Mutating an antibody Fv against a response regulatory domain-containing protein

The target was a response regulatory domain-containing protein from Gammaproteobacteria.

Target sequence: MNDNTNIIIVDDDPAHIALVKRNLSKCGLAKNITTFNSGQQVLDFVYNKGEFAEQSPPQQILILLDINMPGINGIEVLKTLKNQVASQHIPVIMLTTSDDPAEIDTCFQLGCNAYLVKPVEHQQFAEKIQELGHFLTATQIPRFVS

Starting Fv, with heavy and light chains each numbered sequentially: VH: QVQLQESGPGLVAPSQSLSITCTVSGFSLTSYAVNWVRQPPGKGLEWLGMIQSKGDTHYNSALKSRLSISKDNSKSQVFLKMNSLHTDDTARYYCARLHLYLLDYWGQGTTVTVSS VL: DIVLTQSPASLSASVGETVTITCRASGNIDFYLAWYQQKQGKSPQLLVYYEDNLVDGVPSRFSGSGSGTQYSLKINSLQPDDFGSYYCQHEENNIVTFGGGTKLEIK

All structures and binding outcomes here were predicted by computation, and none was measured in an assay.

1. The light Y49N and light N93L double variant was set against the starting design, the initial reference, and its predicted binding was far inferior. Light Y49, in the framework, had rested against target P14 and A15, while light N93 in CDR-L3 had hydrogen-bonded to target Q123. The variant could not be placed reliably on the target. Asparagine offers less packing surface than tyrosine, and a leucine side chain cannot hydrogen-bond, so either mutation could have been responsible. Neither was kept.

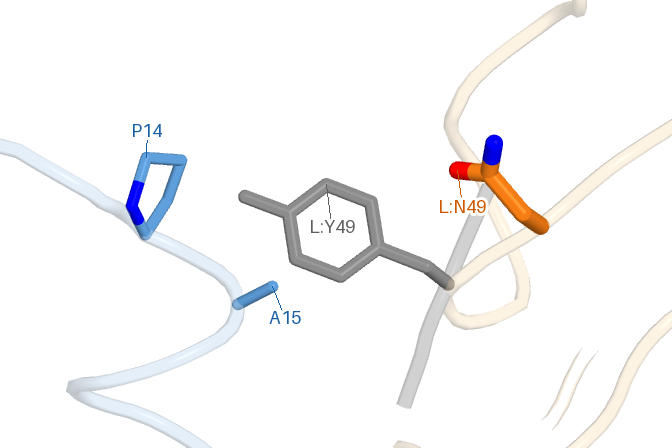
Light Y49N beside target P14 and A15, with the old side chain in gray, the new one in orange and target residues in blue. These views use one predicted model apiece and draw its polar contacts as dashes; some don't hold up in repeat predictions, and the text doesn't count them.

2. The predicted affinity conferred by heavy L100F trailed that of the reference by a wide margin. From CDR-H3, the leucine had fitted against a largely nonpolar helical patch formed by target A15, H16, L19, H122 and F125. No dependable complex emerged with phenylalanine. Although also hydrophobic, its larger, flat ring may have been a poor match for the patch.

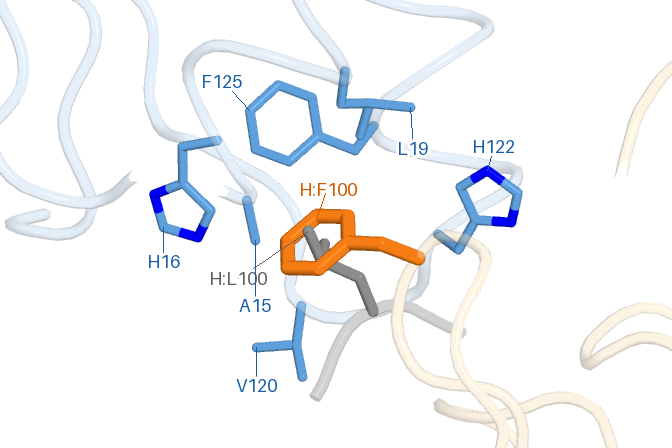
Heavy L100F among target A15, H16, L19, V120, H122 and F125.

3. Introduced into the binder, light F31L severely compromised the computed affinity. The CDR-L1 phenylalanine had lain against target L19 and R22, and the leucine variant had no well-defined binding mode. An aromatic face can stack against arginine in a way that a branched aliphatic side chain cannot, which may explain the loss.

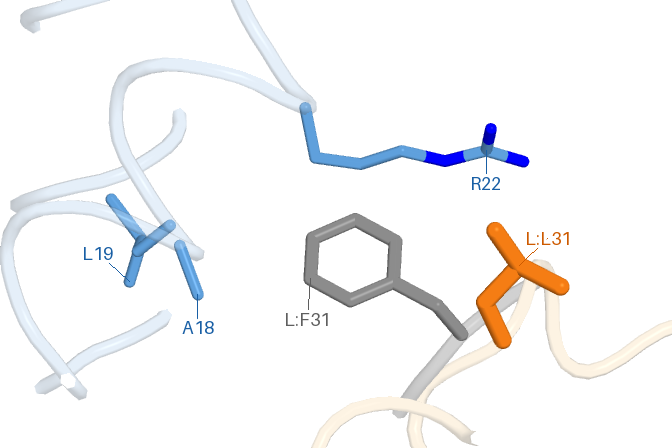
Light F31L, overlaid on the reference pose, near target A18, L19 and R22.

4. Per the model, binding after light Y50R and light N94Y moved sharply downward relative to the reference. Light Y50 in CDR-L2 had covered target A15, A18 and L19, whereas light N94 in CDR-L3 had only grazed target E121 and Q123. The variant's placement was uncertain. A positive charge over nonpolar residues and near target R22 was a plausible liability, but its effect could not be separated from the added bulk at light 94.

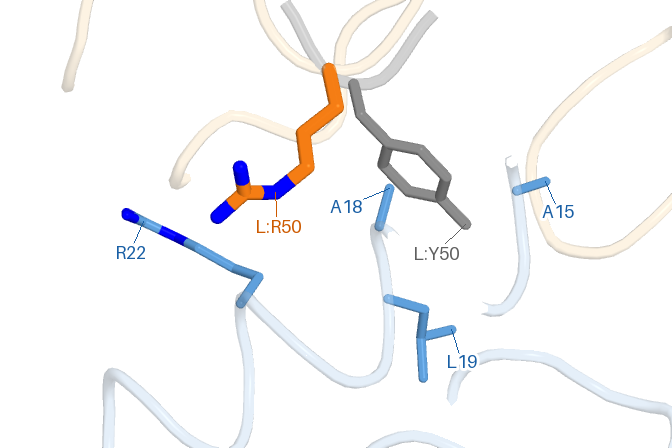
Light Y50R, overlaid on the reference pose, near target A15, A18, L19 and R22.

5. Heavy L100R: a far worse predicted binder. The leucine's fit against target L19, F125 and their neighbours gave way to no trustworthy arrangement. Arginine is long and costly to remove from water, so both its size and its charge probably counted against it in this patch.

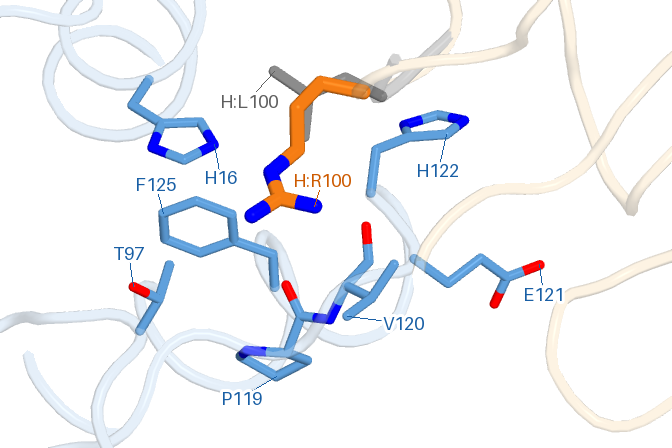
Heavy L100R, overlaid on the reference pose, with target H16, T97, P119, V120, E121, H122 and F125.

6. The heavy L102E variant was compared with the reference, and its modelled binding was found to be far inferior. This CDR-H3 leucine had only brushed target A15, yet the variant could not be positioned with confidence. So slight a contact did not explain the loss. The leucine may have supported the loop's shape, or the site may have tolerated charge poorly.

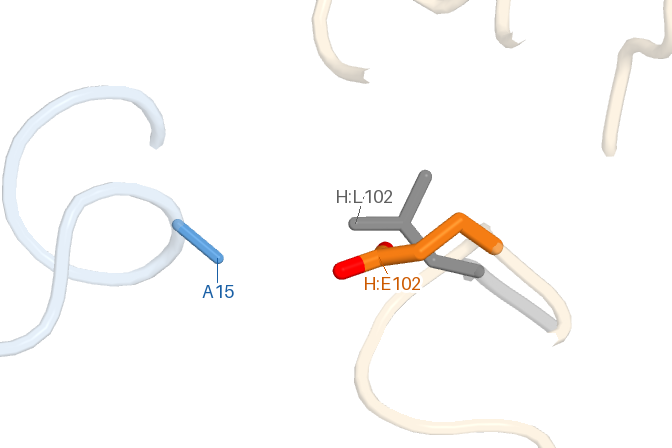
Heavy L102E next to target A15.

7. The computed affinity conferred by light D30E fell far short of the reference's. The CDR-L1 aspartate had formed salt bridges with target R22 and K26, and no reliable complex was obtained with glutamate. Since the mutation preserved the charge and added only a methylene group, the reach and orientation of the carboxylate seemed to matter. The starting design remained the reference.

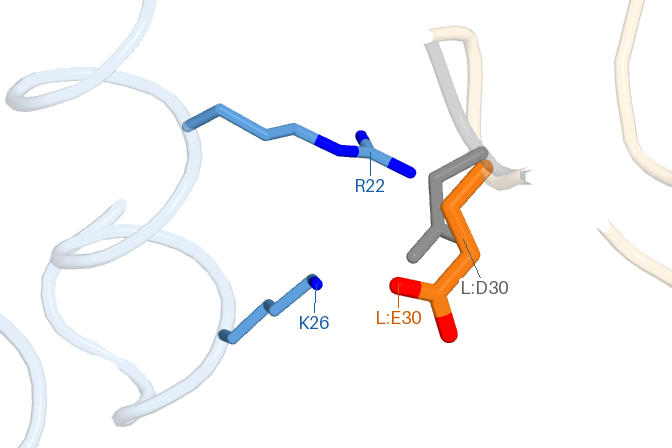
Light D30E, overlaid on the reference pose, with target R22 and K26.

8. Introduced together, heavy S53P and light Y50F improved the predicted affinity. In CDR-H2, heavy S53 had made no lasting target contact, and the proline lightly touched target V120. Light F50 covered target A15, A18 and L19 as the tyrosine had. Elsewhere, heavy H99 gained packing against target D13, and heavy Q52 lost its hydrogen bond to target E121. Proline may have stiffened its loop, and dropping the hydroxyl may have suited the nonpolar helix face, but this round did not separate the two. Both were carried into the new reference.

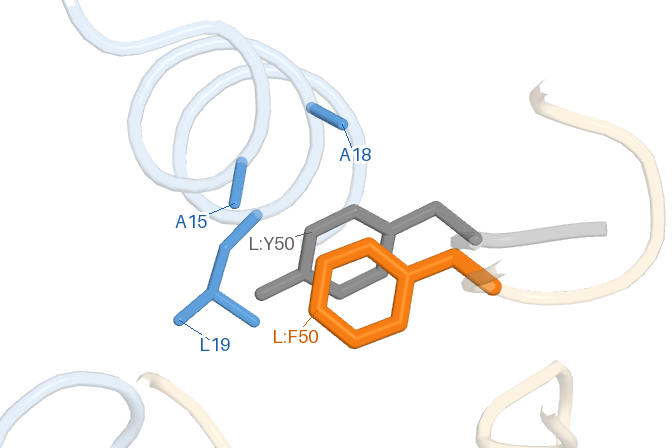
Light Y50F against target A15, A18 and L19.

9. Modelled binding after heavy L100I and light F50Y moved downward from the reference. Isoleucine retained contact with target A15, H16 and L19 but lost target F125, perhaps because it branches closer to the backbone. The restored light Y50 touched the same residues as the phenylalanine. Target R22 also exchanged its salt bridge with light D30 for bridges with light E51 and D52. Either mutation could have contributed, and both were dropped.

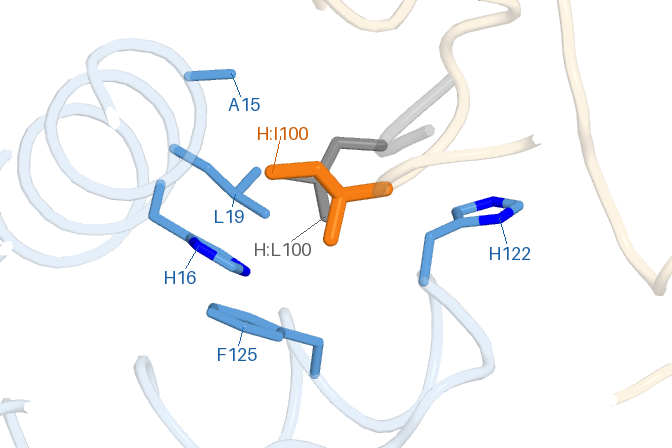
Heavy L100I among target A15, H16, L19, H122 and F125.

10. Heavy L100G: a much weaker binder in the prediction. The mutation removed the side chain that had contacted target A15, H16, L19 and F125, and no convincing bound structure remained. Glycine probably left the patch unfilled and may also have loosened CDR-H3.

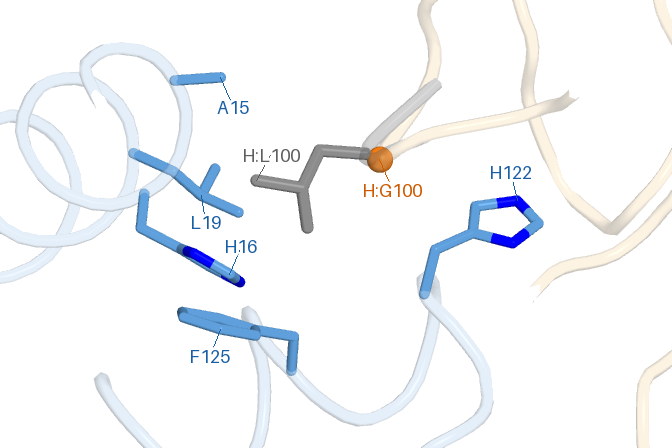
Heavy L100G, overlaid on the reference pose, with target A15, H16, L19, H122 and F125.

11. The light N94L variant was set against the reference, and its predicted binding was inferior. The asparagine had no persistent target contact in this reference, while leucine lay against target E121. The added contact paired a nonpolar group with an acidic loop residue, possibly shielding the carboxylate from water without giving it a partner.

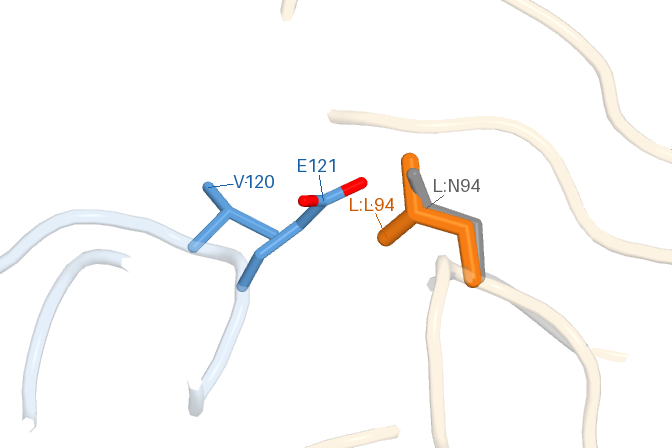
Light N94L near target V120 and E121, with the reference binder overlaid on the variant's pose.

12. The predicted affinity conferred by heavy L100F, now made in the round 8 design, trailed far behind that reference. This time a complex was defined: the ring kept the leucine's contacts with target A15, H16, L19 and F125 and added target H122. Meanwhile, target R22 switched its salt bridge from light D30 to light E51. The larger residue may have shifted the interface at a cost that outweighed its extra contact. Leucine stayed.

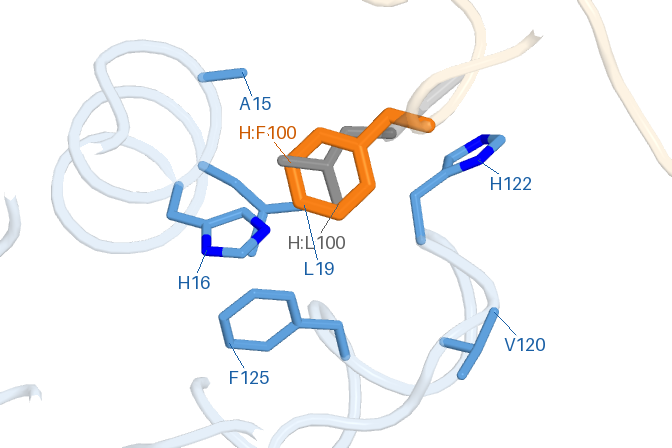
Heavy L100F with target A15, H16, L19, V120, H122 and F125.

13. Introduced into the reference, light Y32F greatly reduced the computed affinity. Both rings at this CDR-L1 position contacted target L19, so the local packing did not explain the result. Target R22 again left light D30, pairing with light E51 and D52. The tyrosine had hydrogen-bonded to target N23 in the starting design, suggesting a role for its hydroxyl, although that bond was not evident in the current reference.

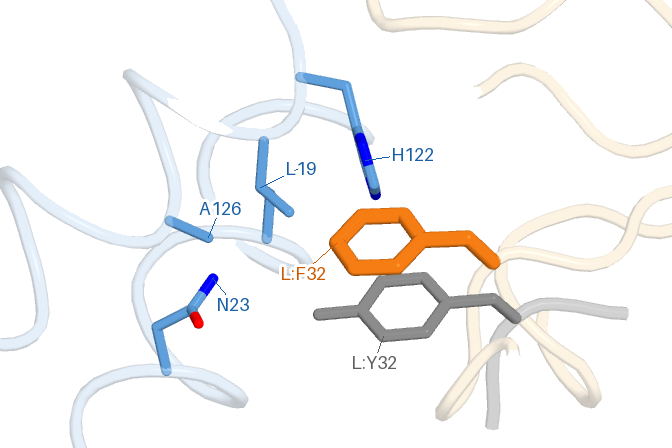
Light Y32F near target L19, N23, H122 and A126.

14. Per the model, binding after light F31Y moved upward relative to the reference. Tyrosine lay against target R22 just as phenylalanine had. Hydrogen bonds from light Y32 to target N23 and from light N93 to target Q123 returned, while packing was lost between heavy H99 and target D13 and between light F50 and target A15. The more polar ring may have encouraged a seating that favored those hydrogen bonds. This variant became the reference.

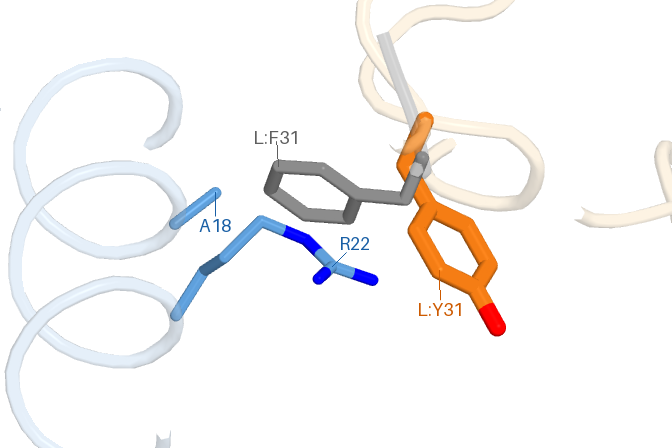
Light F31Y beside target A18 and R22.

15. Light F50Y: a worse predicted binder. Either ring contacted target A18, L19 and R22, but with tyrosine, heavy Q52 lost its packing against target E121 and light N93 its hydrogen bond to target Q123. Light E51 gained a salt bridge to target R22. This lone reversion supported a benefit from phenylalanine itself, perhaps because a hydroxyl was awkward to accommodate on this mostly nonpolar surface. Light F50 was retained.

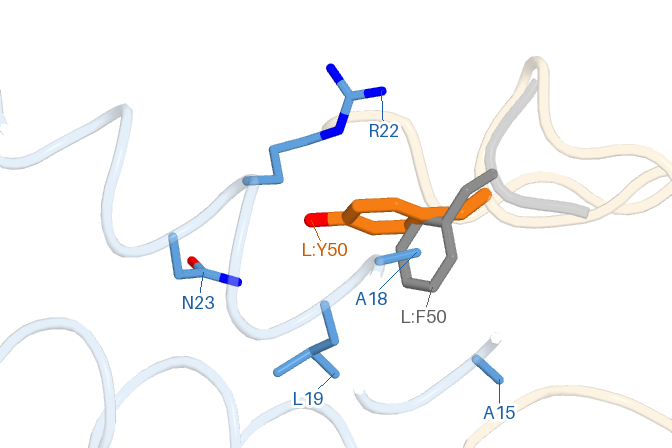
Light F50Y with target A15, A18, L19, R22 and N23.

16. The heavy Q52A variant was weighed against the reference, and its computed binding was inferior. The CDR-H2 glutamine had leaned on target E121, whereas alanine made no sustained contact and was probably too short to reach that loop. Light E91 also came close to target E121, a potentially repulsive pairing. The mutation was discarded.

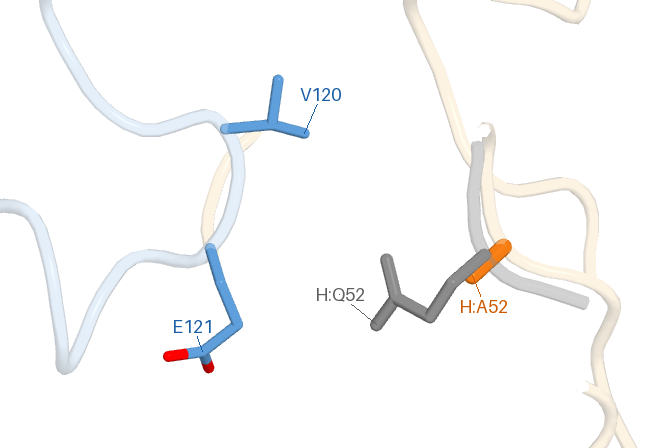
Heavy Q52A near target V120 and E121.

17. The predicted affinity conferred by heavy Q52Y exceeded that of the reference. Tyrosine maintained the packing against target E121 and extended it to target V120. Together with the alanine result, this suggested that broader coverage of the target loop helped, even though heavy D56 now lay near the like charge of target E121. The mutation was kept.

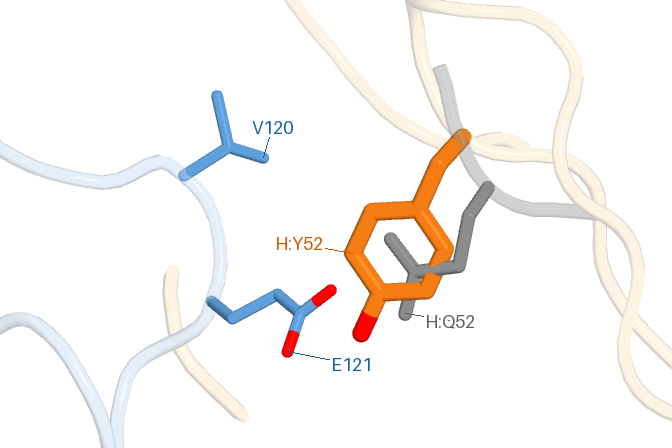
Heavy Q52Y near target V120 and E121.

The round 17 variant was the best design overall, carrying heavy Q52Y, heavy S53P, light F31Y and light Y50F. It was predicted to bind far better than the starting Fv, and its interface was modelled with confidence.

Final Fv: VH: QVQLQESGPGLVAPSQSLSITCTVSGFSLTSYAVNWVRQPPGKGLEWLGMIYPKGDTHYNSALKSRLSISKDNSKSQVFLKMNSLHTDDTARYYCARLHLYLLDYWGQGTTVTVSS VL: DIVLTQSPASLSASVGETVTITCRASGNIDYYLAWYQQKQGKSPQLLVYFEDNLVDGVPSRFSGSGSGTQYSLKINSLQPDDFGSYYCQHEENNIVTFGGGTKLEIK

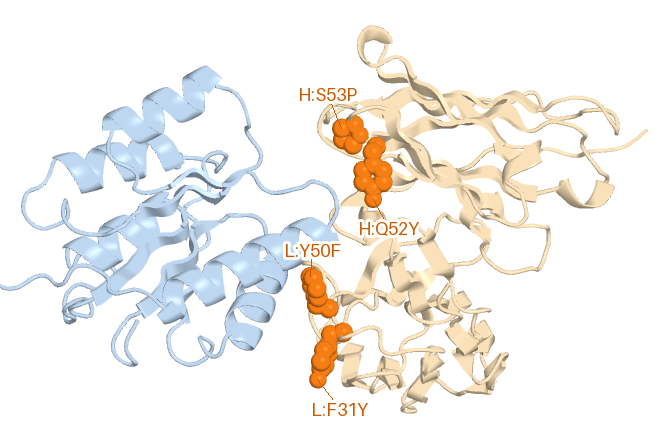
The whole final complex, with the target in pale blue, the binder in pale orange and the side chains that differ from the start as orange spheres.

Against this target, the predictions favored a closely fitted hydrophobic centre. Heavy L100 sat against target A15, H16, L19, H122 and F125, and phenylalanine, arginine and glycine all did far worse there. Isoleucine also lost, though only in a double mutation. Nearby, heavy H99 hydrogen-bonded to target D13, and heavy Y101 and light E91 engaged target H122, but these positions were never varied.

Around that centre, the predictions favored aromatic rings, with the hydroxyl decided site by site. Phenylalanine was preferred at light 50 over target A18 and L19. Tyrosine was preferred at light 31 against target R22, at light 32 by target N23, and at heavy 52 across target V120 and E121. The basic target residues R22 and K26 were better served by aspartate than by glutamate at light 30. Heavy P53, light Y49 and light N93 also belonged to the favored interface, although their separate contributions were not established.

The predictions disfavored glutamate at heavy 102 and leucine at light 31 or light 94. They also disfavored the variants in which target R22 gained a salt bridge to light E51, usually at the expense of light D30, so a new contact alone was no sign of stronger predicted binding.